User: The target is a NeuD-family sugar O-acyltransferase (sialic acid O-acetyltransferase) from Flavobacteriaceae.

Target sequence: MRDRSVIIGAGTQGQIYASYLLEAGIDIVGFIDDNPSLFGKKVVGVPVIGCYSDLFTSRFKENIQAVYCPIGDNHIRVEYLTELHKEGYKIPSFIHPSVSIGPDVTLGKAIYMLVGNIVMPHTTLGNYIMINQASTIAHHVIVEDGTFMSSGVNVGAGIRVCEKTYIGMGVTVMTGVKSLGKNCLLGAGSVIIKDVPENAVMVGNPGRVLKYQKNDYNVQCKP

Starting minibinder: MIEIASNGSRPLSPASLAIALRLGRAARVDDDDEVVVVVPFRERDPDGGRLRPRVAFVRASRR

Co-folded model of the target and the binder:
Amino acid sequence: MRDRSVIIGAGTQGQIYASYLLEAGIDIVGFIDDNPSLFGKKVVGVPVIGCYSDLFTSRFKENIQAVYCPIGDNHIRVEYLTELHKEGYKIPSFIHPSVSIGPDVTLGKAIYMLVGNIVMPHTTLGNYIMINQASTIAHHVIVEDGTFMSSGVNVGAGIRVCEKTYIGMGVTVMTGVKSLGKNCLLGAGSVIIKDVPENAVMVGNPGRVLKYQKNDYNVQCKP
Amino acid sequence: MIEIASNGSRPLSPASLAIALRLGRAARVDDDDEVVVVVPFRERDPDGGRLRPRVAFVRASRR
Repeated sequence: MRDRSVIIGAGTQGQIYASYLLEAGIDIVGFIDDNPSLFGKKVVGVPVIGCYSDLFTSRFKENIQAVYCPIGDNHIRVEYLTELHKEGYKIPSFIHPSVSIGPDVTLGKAIYMLVGNIVMPHTTLGNYIMINQASTIAHHVIVEDGTFMSSGVNVGAGIRVCEKTYIGMGVTVMTGVKSLGKNCLLGAGSVIIKDVPENAVMVGNPGRVLKYQKNDYNVQCKP
Repeated sequence: MIEIASNGSRPLSPASLAIALRLGRAARVDDDDEVVVVVPFRERDPDGGRLRPRVAFVRASRR
């Protein structure tokens, strides 16, 4: 029995996932998007059938079994996947077969990995991680929940990538760095040669703090 | 336990199956959870013709 599935977000990232999932024969019955101007329109041949709140109605829960949430905002992606899983939706991982997974790698749930990624041995990927194309994660790395890596990223060995880190296109994180702090953002093309503080926005080669982001989502929902 | 299902009646090629099994072995499963990985393959038809899309559903569970 094929699971009736939706993709959350009808923008360009969602369209990429739709192309792969439709080609693979996954039953994508619709996009979910909060932009009301998209409702009823077809994107990649798939209609936009509702907004996020509709997924909590009995009509949607009775007719949709699985969700894919390829949203680049780490806080929103983690929030949505967590909430929908609690509502009983399946949250499958999507991993392109060209991804090379070494021995002794551990993968969490709801992981998205596009074409040509490499994960070296003894690395752990947590939950809700999203990795675009052609990135390399070296050995003995810990990538914590909700991290996003764009394309062409190189993460050196022995690094802890703390939760909800955003790693921009073409970033290099040198072996010798111990940690990338929670909710940090590594600007595209930056070269990181020392530990990154929590919430820091890094730019340049060598990387330096441009500014800090606020920890907005976690402040109101502390356990 | 790792279970691999695919679309259609034809089994996955040995190469595709090996990839799916590697992903299943890597999956970290909590006691009561099931982890599902969707893996989109392209495989050549037996007659040497077109590449056909295939999909594997890799289900990993403690039970």

Reply: All structures and binding outcomes here are computed predictions, not measurements.

User: How is binding affected by R22S/A26V?

Reply: Very negatively, the model predicts. In the starting binder's helix, Arg22 hydrogen-bonds to the backbone of target Ile101, and Ala26 nestles against target Leu107, backbone bonded to backbone. The variant cannot be placed reliably. Serine may lack the reach, or branched valine may crowd the fit. The starting design remains the current lead.

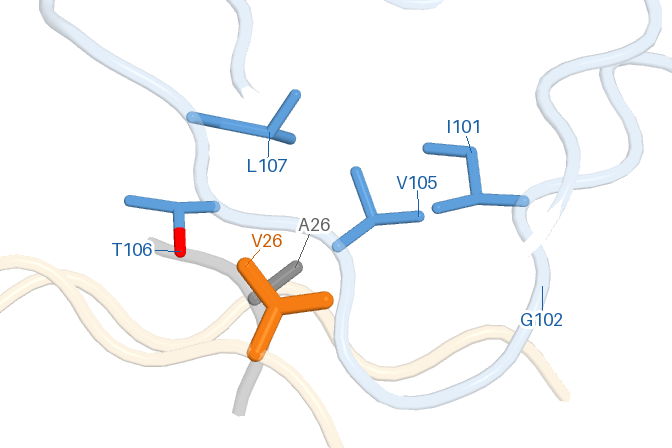
A26V near target Val105, Thr106 and Leu107, with the old side chain gray, the new one orange and target residues blue. Only one of the repeated predictions is pictured each time, with dashes for its possible hydrogen bonds; some don't hold up in repeat predictions, and the text doesn't count them.

User: I need a binder at least as good as the current lead. Does R22M/L23F/A26K clear that bar?

Reply: No, it is predicted to fall far short, with no dependable binding mode. Methionine cannot supply Arg22's side-chain hydrogen bond. Phenylalanine and lysine also add bulk where binder Leu23 meets target Ile95 and binder Ala26 meets target Leu107. Any of these could be responsible.

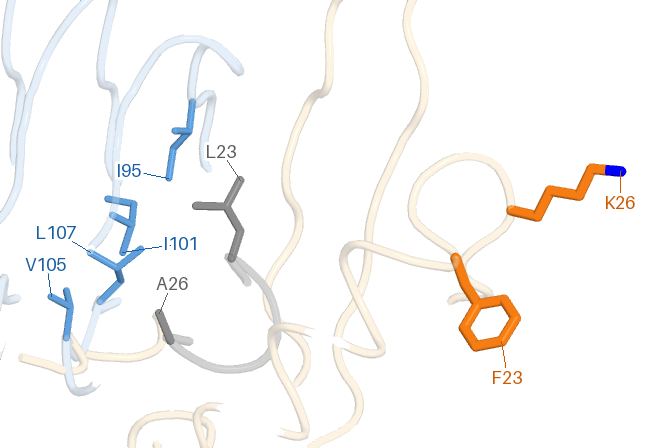
A26K and L23F, overlaid on the earlier pose, near target Ile95 and Leu107.

User: Is L23I/V36E a tighter or looser binder than the current lead?

Reply: Tighter, by prediction, so it becomes the current lead. Binder Ile23 keeps leucine's hydrophobic contact with target Ile95, and binder Arg22 now also touches target Gly102. On the binder's second strand, Glu36 retains the backbone bond to target Ser93, but gives up valine's contact with target Pro92 and sits near the like-charged target Asp3. That looks unfavorable, so the contacts don't readily explain the gain.

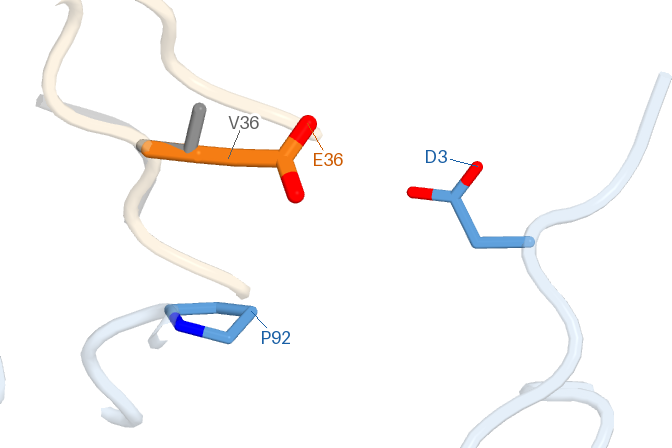
V36E beside target Asp3 and Pro92.

User: What does N7D/V55Y do to binding?

Reply: It sharply weakens predicted binding. The binder's loop residue Asn7 only grazes target Ala24, and aspartate loses that touch. On the third strand, Val55 rests against the same alanine, while tyrosine spreads onto target Gly25 and Ile26. Binder Glu36 even gains a salt bridge to target Lys90. More contact need not mean a better fit, and the ring may be too large here.

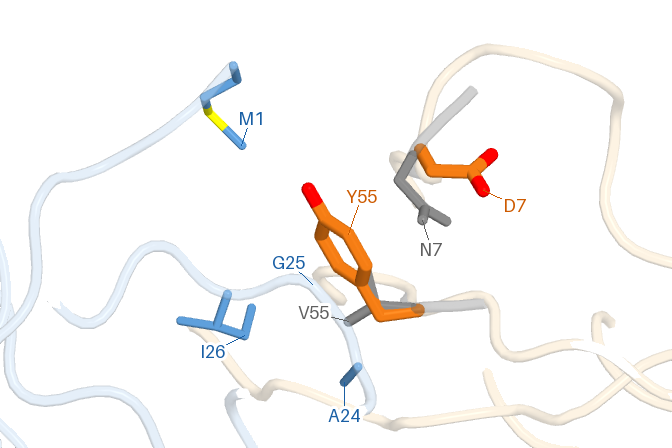
V55Y and N7D near target Ala24, Gly25 and Ile26.

User: Is R28S/D30T/E36K an upgrade or a downgrade?

Reply: A major predicted downgrade, with no trustworthy pose. In the current lead, loop residue Arg28 lies against target Thr106 and makes a backbone bond with target Leu107, while binder Asp30 has no steady partner. Lys36 ought to suit the nearby target Asp3, but any benefit is hidden, perhaps by the loss of arginine's long side chain.

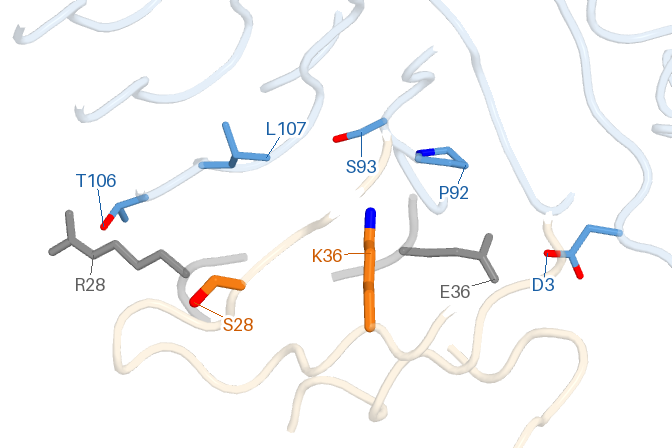
R28S and E36K, overlaid on the earlier pose, near target Asp3, Thr106 and Leu107.

User: Quick sanity check on R22K/E36D/V39Y: gain, loss, or wash?

Reply: A heavy loss in the prediction, and the pose is uncertain. Lysine keeps Arg22's charge but may miss its hydrogen bond to target Ile101. Aspartate shortens the binder's acid near target Asp3, and tyrosine puts a large ring where strand residue Val39 meets target Pro97. Their effects can't be separated.

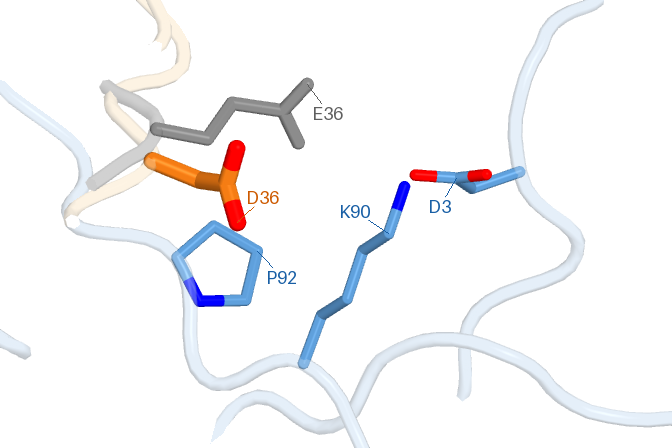
E36D among target Asp3, Lys90 and Pro92.

User: How does D33M/V39A/V55L affect binding?

Reply: Very negatively, with no convincing complex predicted. Methionine cannot form the salt bridge between binder loop residue Asp33 and target Lys109. Alanine offers target Pro97 less surface than Val39 does, and leucine enlarges the side chain facing target Ala24.

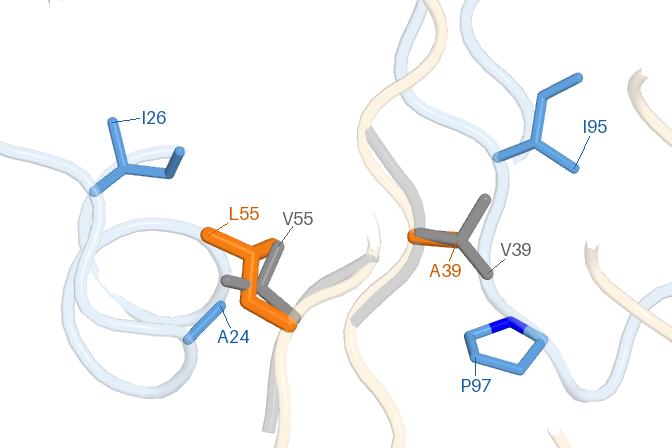
V55L and V39A with target Ala24, Ile26 and Pro97.

User: Does A5E/I23L/P53V at least match the current lead?

Reply: No, its predicted binding falls short. On the binder's first strand, Glu5 forms a salt bridge with target Arg2, where alanine has no steady contact. The restored Leu23 still meets target Ile95, and Val53 adds target Ala24 to proline's contact with target Glu23. However, binder Ile19 loses target Pro97. The result fits a preference for isoleucine at 23 without establishing it.

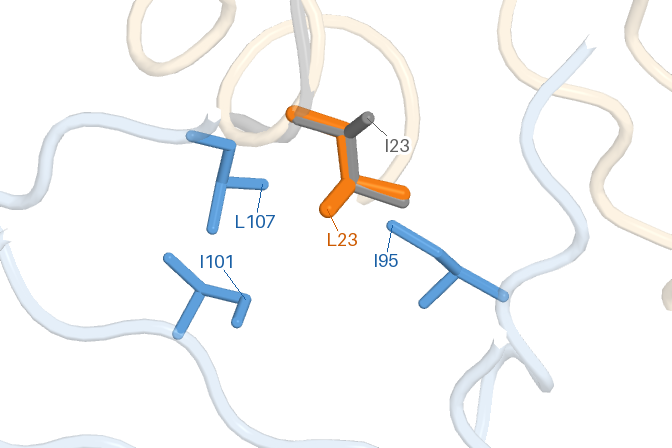
I23L amid target Ile95, Ile101 and Leu107.

User: Does N7S/G24A bind tighter or looser?

Reply: Neither; predicted affinity about matches the current lead, which stays. Serine drops Asn7's faint touch on target Ala24, and the binder's helix position 24 has no steady contact as glycine or alanine. Binder Val38 loses target Phe94 at no evident cost. Both mutated sites seem peripheral.

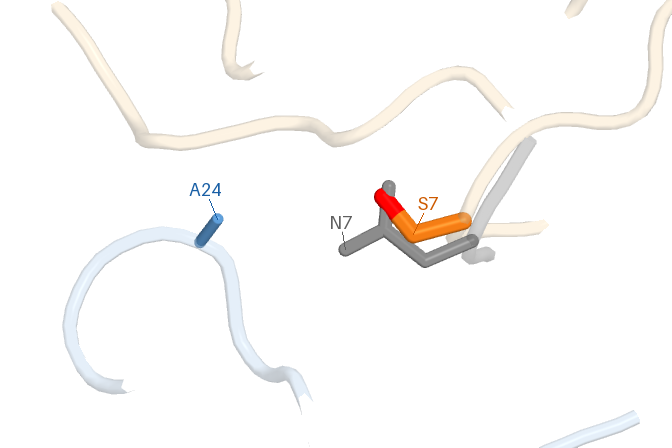
N7S near target Ala24.

User: What does P11A/A27L/V35N do to binding?

Reply: It strengthens predicted binding, making this the current lead. Binder position 11 stays clear of the target. In the loop after the helix, Leu27 settles against target Leu107, which alanine only brushes. On the second strand, Val35 has no steady partner, whereas Asn35 hydrogen-bonds to the backbone of target Leu107 and Gly108 and touches Lys109.

Nearby, binder Ala26 gains target Val105 and binder Arg28 bonds to target Asn127, though the Gly102 and Phe94 contacts of binder Arg22 and Val38 lapse. Hydrophobic cover and an amide that satisfies exposed backbone plausibly work together, but neither is tested alone.

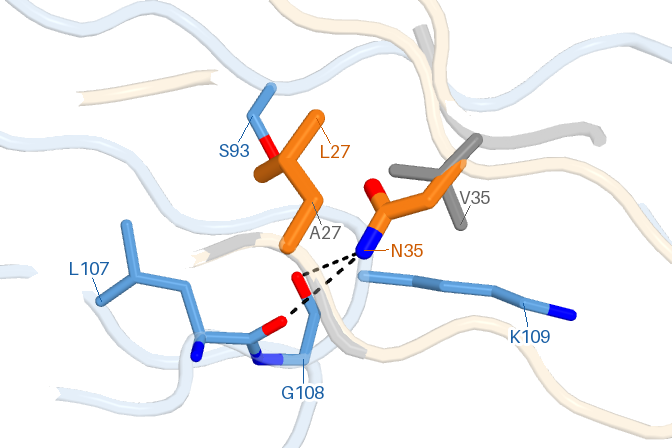
V35N and A27L along target Leu107, Gly108 and Lys109.

User: Upgrade or downgrade for I19A/D30E/V55L?

Reply: A steep predicted downgrade, and the binder shifts on the target. Shrinking helix residue Ile19 removes its contact with target Pro97, while Glu30 loses aspartate's glancing touch on target Lys109. Leu55 reaches beyond target Ala24 to Ile26. Lost hydrophobic support and extra bulk could both contribute.

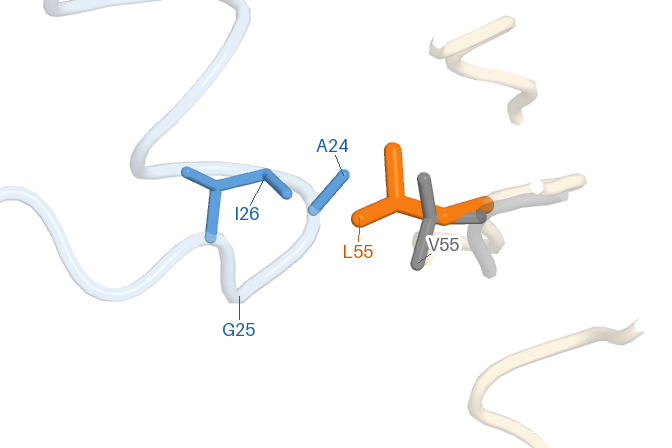
V55L beside target Ala24, Gly25 and Ile26.

User: R22Q/R28A/F41W: gain, loss, or wash?

Reply: A large predicted loss. Binder Gln22 still hydrogen-bonds to target Ile101 but no longer lies against it. Ala28 keeps the backbone bond to target Leu107 while losing arginine's contacts with target Thr106 and Asn127. On the second strand, Trp41 meets target Pro97 as phenylalanine does. The arginines appear to offer more than those surviving bonds.

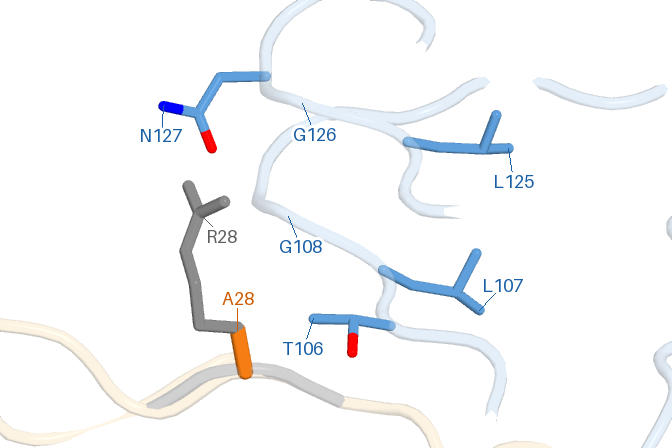
R28A near target Thr106, Leu107 and Asn127.

User: How is binding affected by R28Q/V39T/F41M?

Reply: Very negatively in the model, which finds no reliable pose. Glutamine may not reach target Asn127 as Arg28 does. Threonine keeps Val39's shape but adds polarity against target Pro97, and methionine removes the aromatic ring beside that proline.

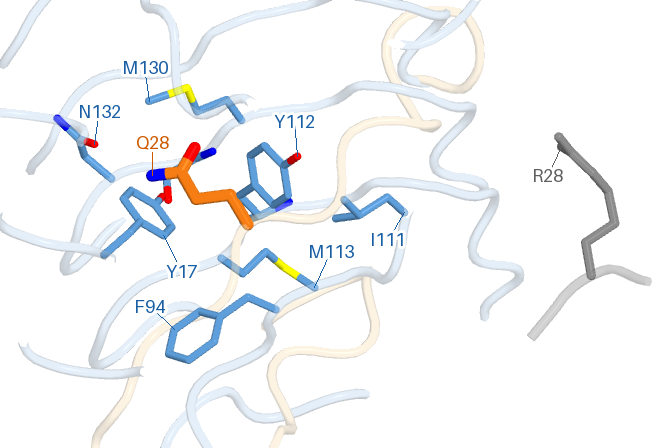
R28Q, overlaid on the earlier pose, with target Tyr17, Phe94 and Tyr112 among the residues drawn.

User: Is N35S/V39F/P40V at least as good as the current lead?

Reply: No, it is expected to fall well short, and its placement is unresolved. Serine may be too short for Asn35's bonds to the target backbone. Phenylalanine enlarges binder position 39, and valine replaces the rigid Pro40 lying against target Phe94 and Pro97. Each replacement of Val39 so far accompanies a lost pose, though always with other mutations.

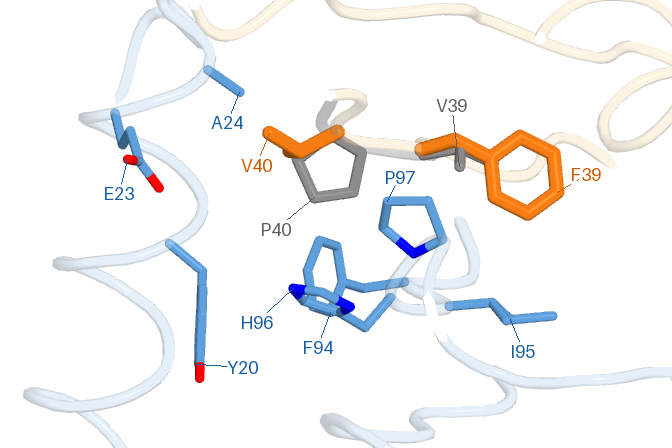
P40V and V39F near target Phe94, His96 and Pro97.

User: Tighter or looser with E36T/P40A/F57R?

Reply: Much looser, as modelled. Binder Thr36 removes the like-charge pairing with target Asp3 and regains target Pro92. But Ala40 trades target Pro97 for Ala24, and binder Ile19 loses Pro97 too. On the third strand, Phe57 covers target Ile26, whereas arginine merely skims it and target Arg2 and Asp3. Weaker hydrophobic packing probably outweighs any charge relief.

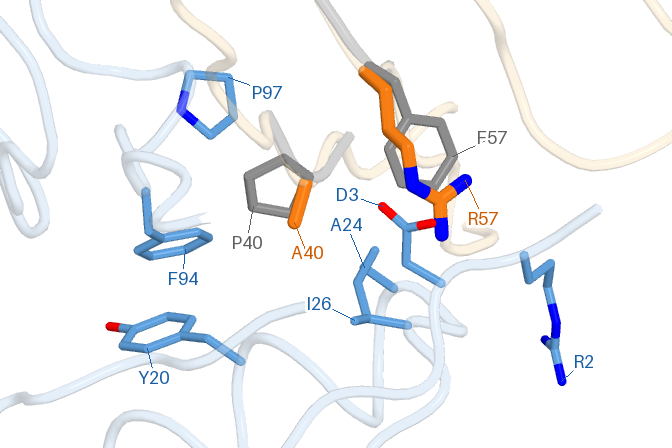
P40A and F57R with target Ile26, Phe94 and Pro97.

User: What does I19E/V55I do to binding?

Reply: It greatly weakens computed binding. Binder Glu19 leaves target Pro97 and only grazes target Val99, while Ile55 adds target Ile26 to valine's Ala24 contact. Binder Ile23 and Ala26 lose target Ile95 and Val105, suggesting that a charge at this hydrophobic spot unseats the helix, though the larger residue at 55 may share responsibility.

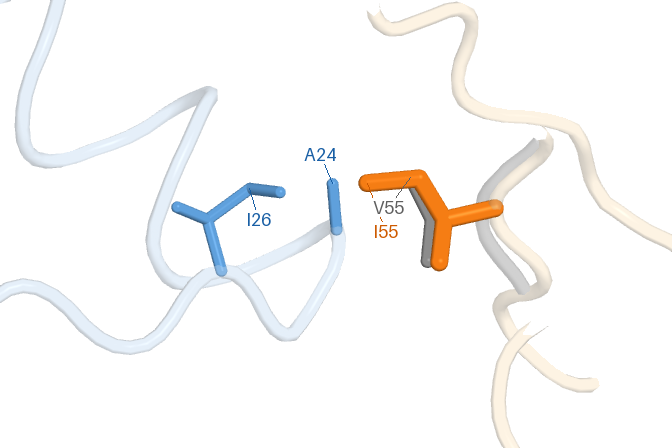
V55I beside target Ala24 and Ile26.

User: Is A5I/V38A an upgrade or a downgrade?

Reply: A predicted downgrade. Binder Ile5 loses alanine's marginal contact with target Arg2. On the second strand, Ala38 preserves the backbone bonds to target Ser93 and Ile95 but loses valine's contact with target Ile26. Gains elsewhere, including binder Pro40 against target His96, don't compensate. The strand pairing seems to need side-chain support.

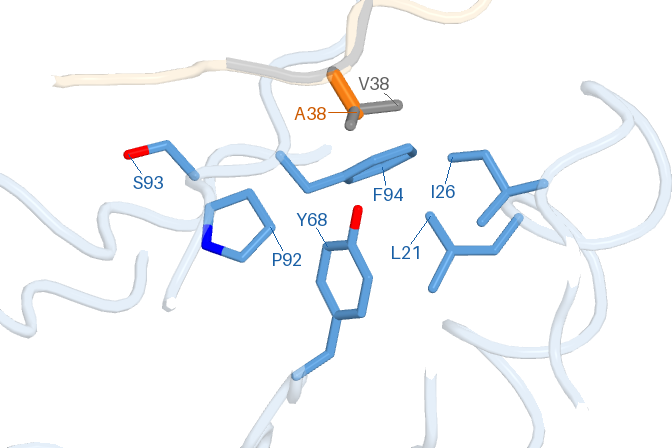
V38A among target Ile26, Ser93 and Phe94.

User: Which design is best overall, and what does this target want?

Reply: The best is P11A/L23I/A27L/V35N/V36E, predicted to bind far better than the start, with a confidently modelled interface.

Its sequence: MIEIASNGSRALSPASLAIALRIGRALRVDDDDENEVVVPFRERDPDGGRLRPRVAFVRASRR

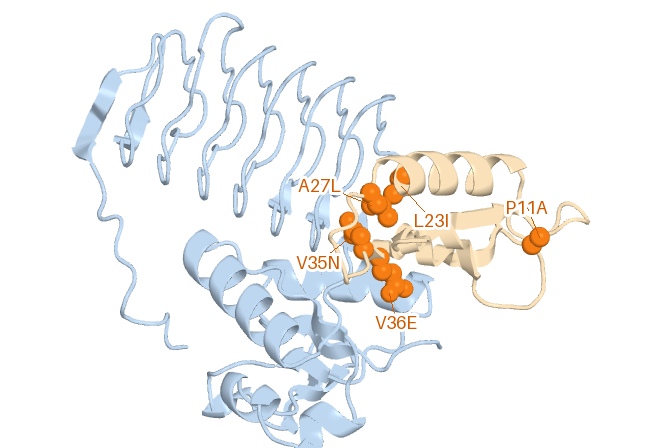
The final complex, with the target pale blue, the binder pale orange and side chains that differ from the start as orange spheres.

The predictions favor a binder strand paired with target Ser93 and Ile95 through the backbone of positions 36 and 38. Around it they favor hydrophobic side chains: Val37 and Ile23 against target Ile95, Val38 and Phe57 against target Ile26, compact Val55 against target Ala24, and Ile19, Val39, Pro40 and Phe41 around target Pro97.

Along the target's Ile101 to Lys109 stretch, they favor small Ala26, hydrophobic Leu27, Asn35's amide and long arginines at 22 and 28. Binder Asp33 and Arg42 supply salt bridges to target Lys109 and Glu23. Glu36 is tolerated near target Asp3, but has no demonstrated benefit of its own.

Since the mutations come in groups, individual preferences remain inferences. The predictions argue against shortening either arginine at 22 or 28, shrinking or charging Ile19, trimming Val38, replacing Val39 or Pro40, and enlarging Ala26 or Val55.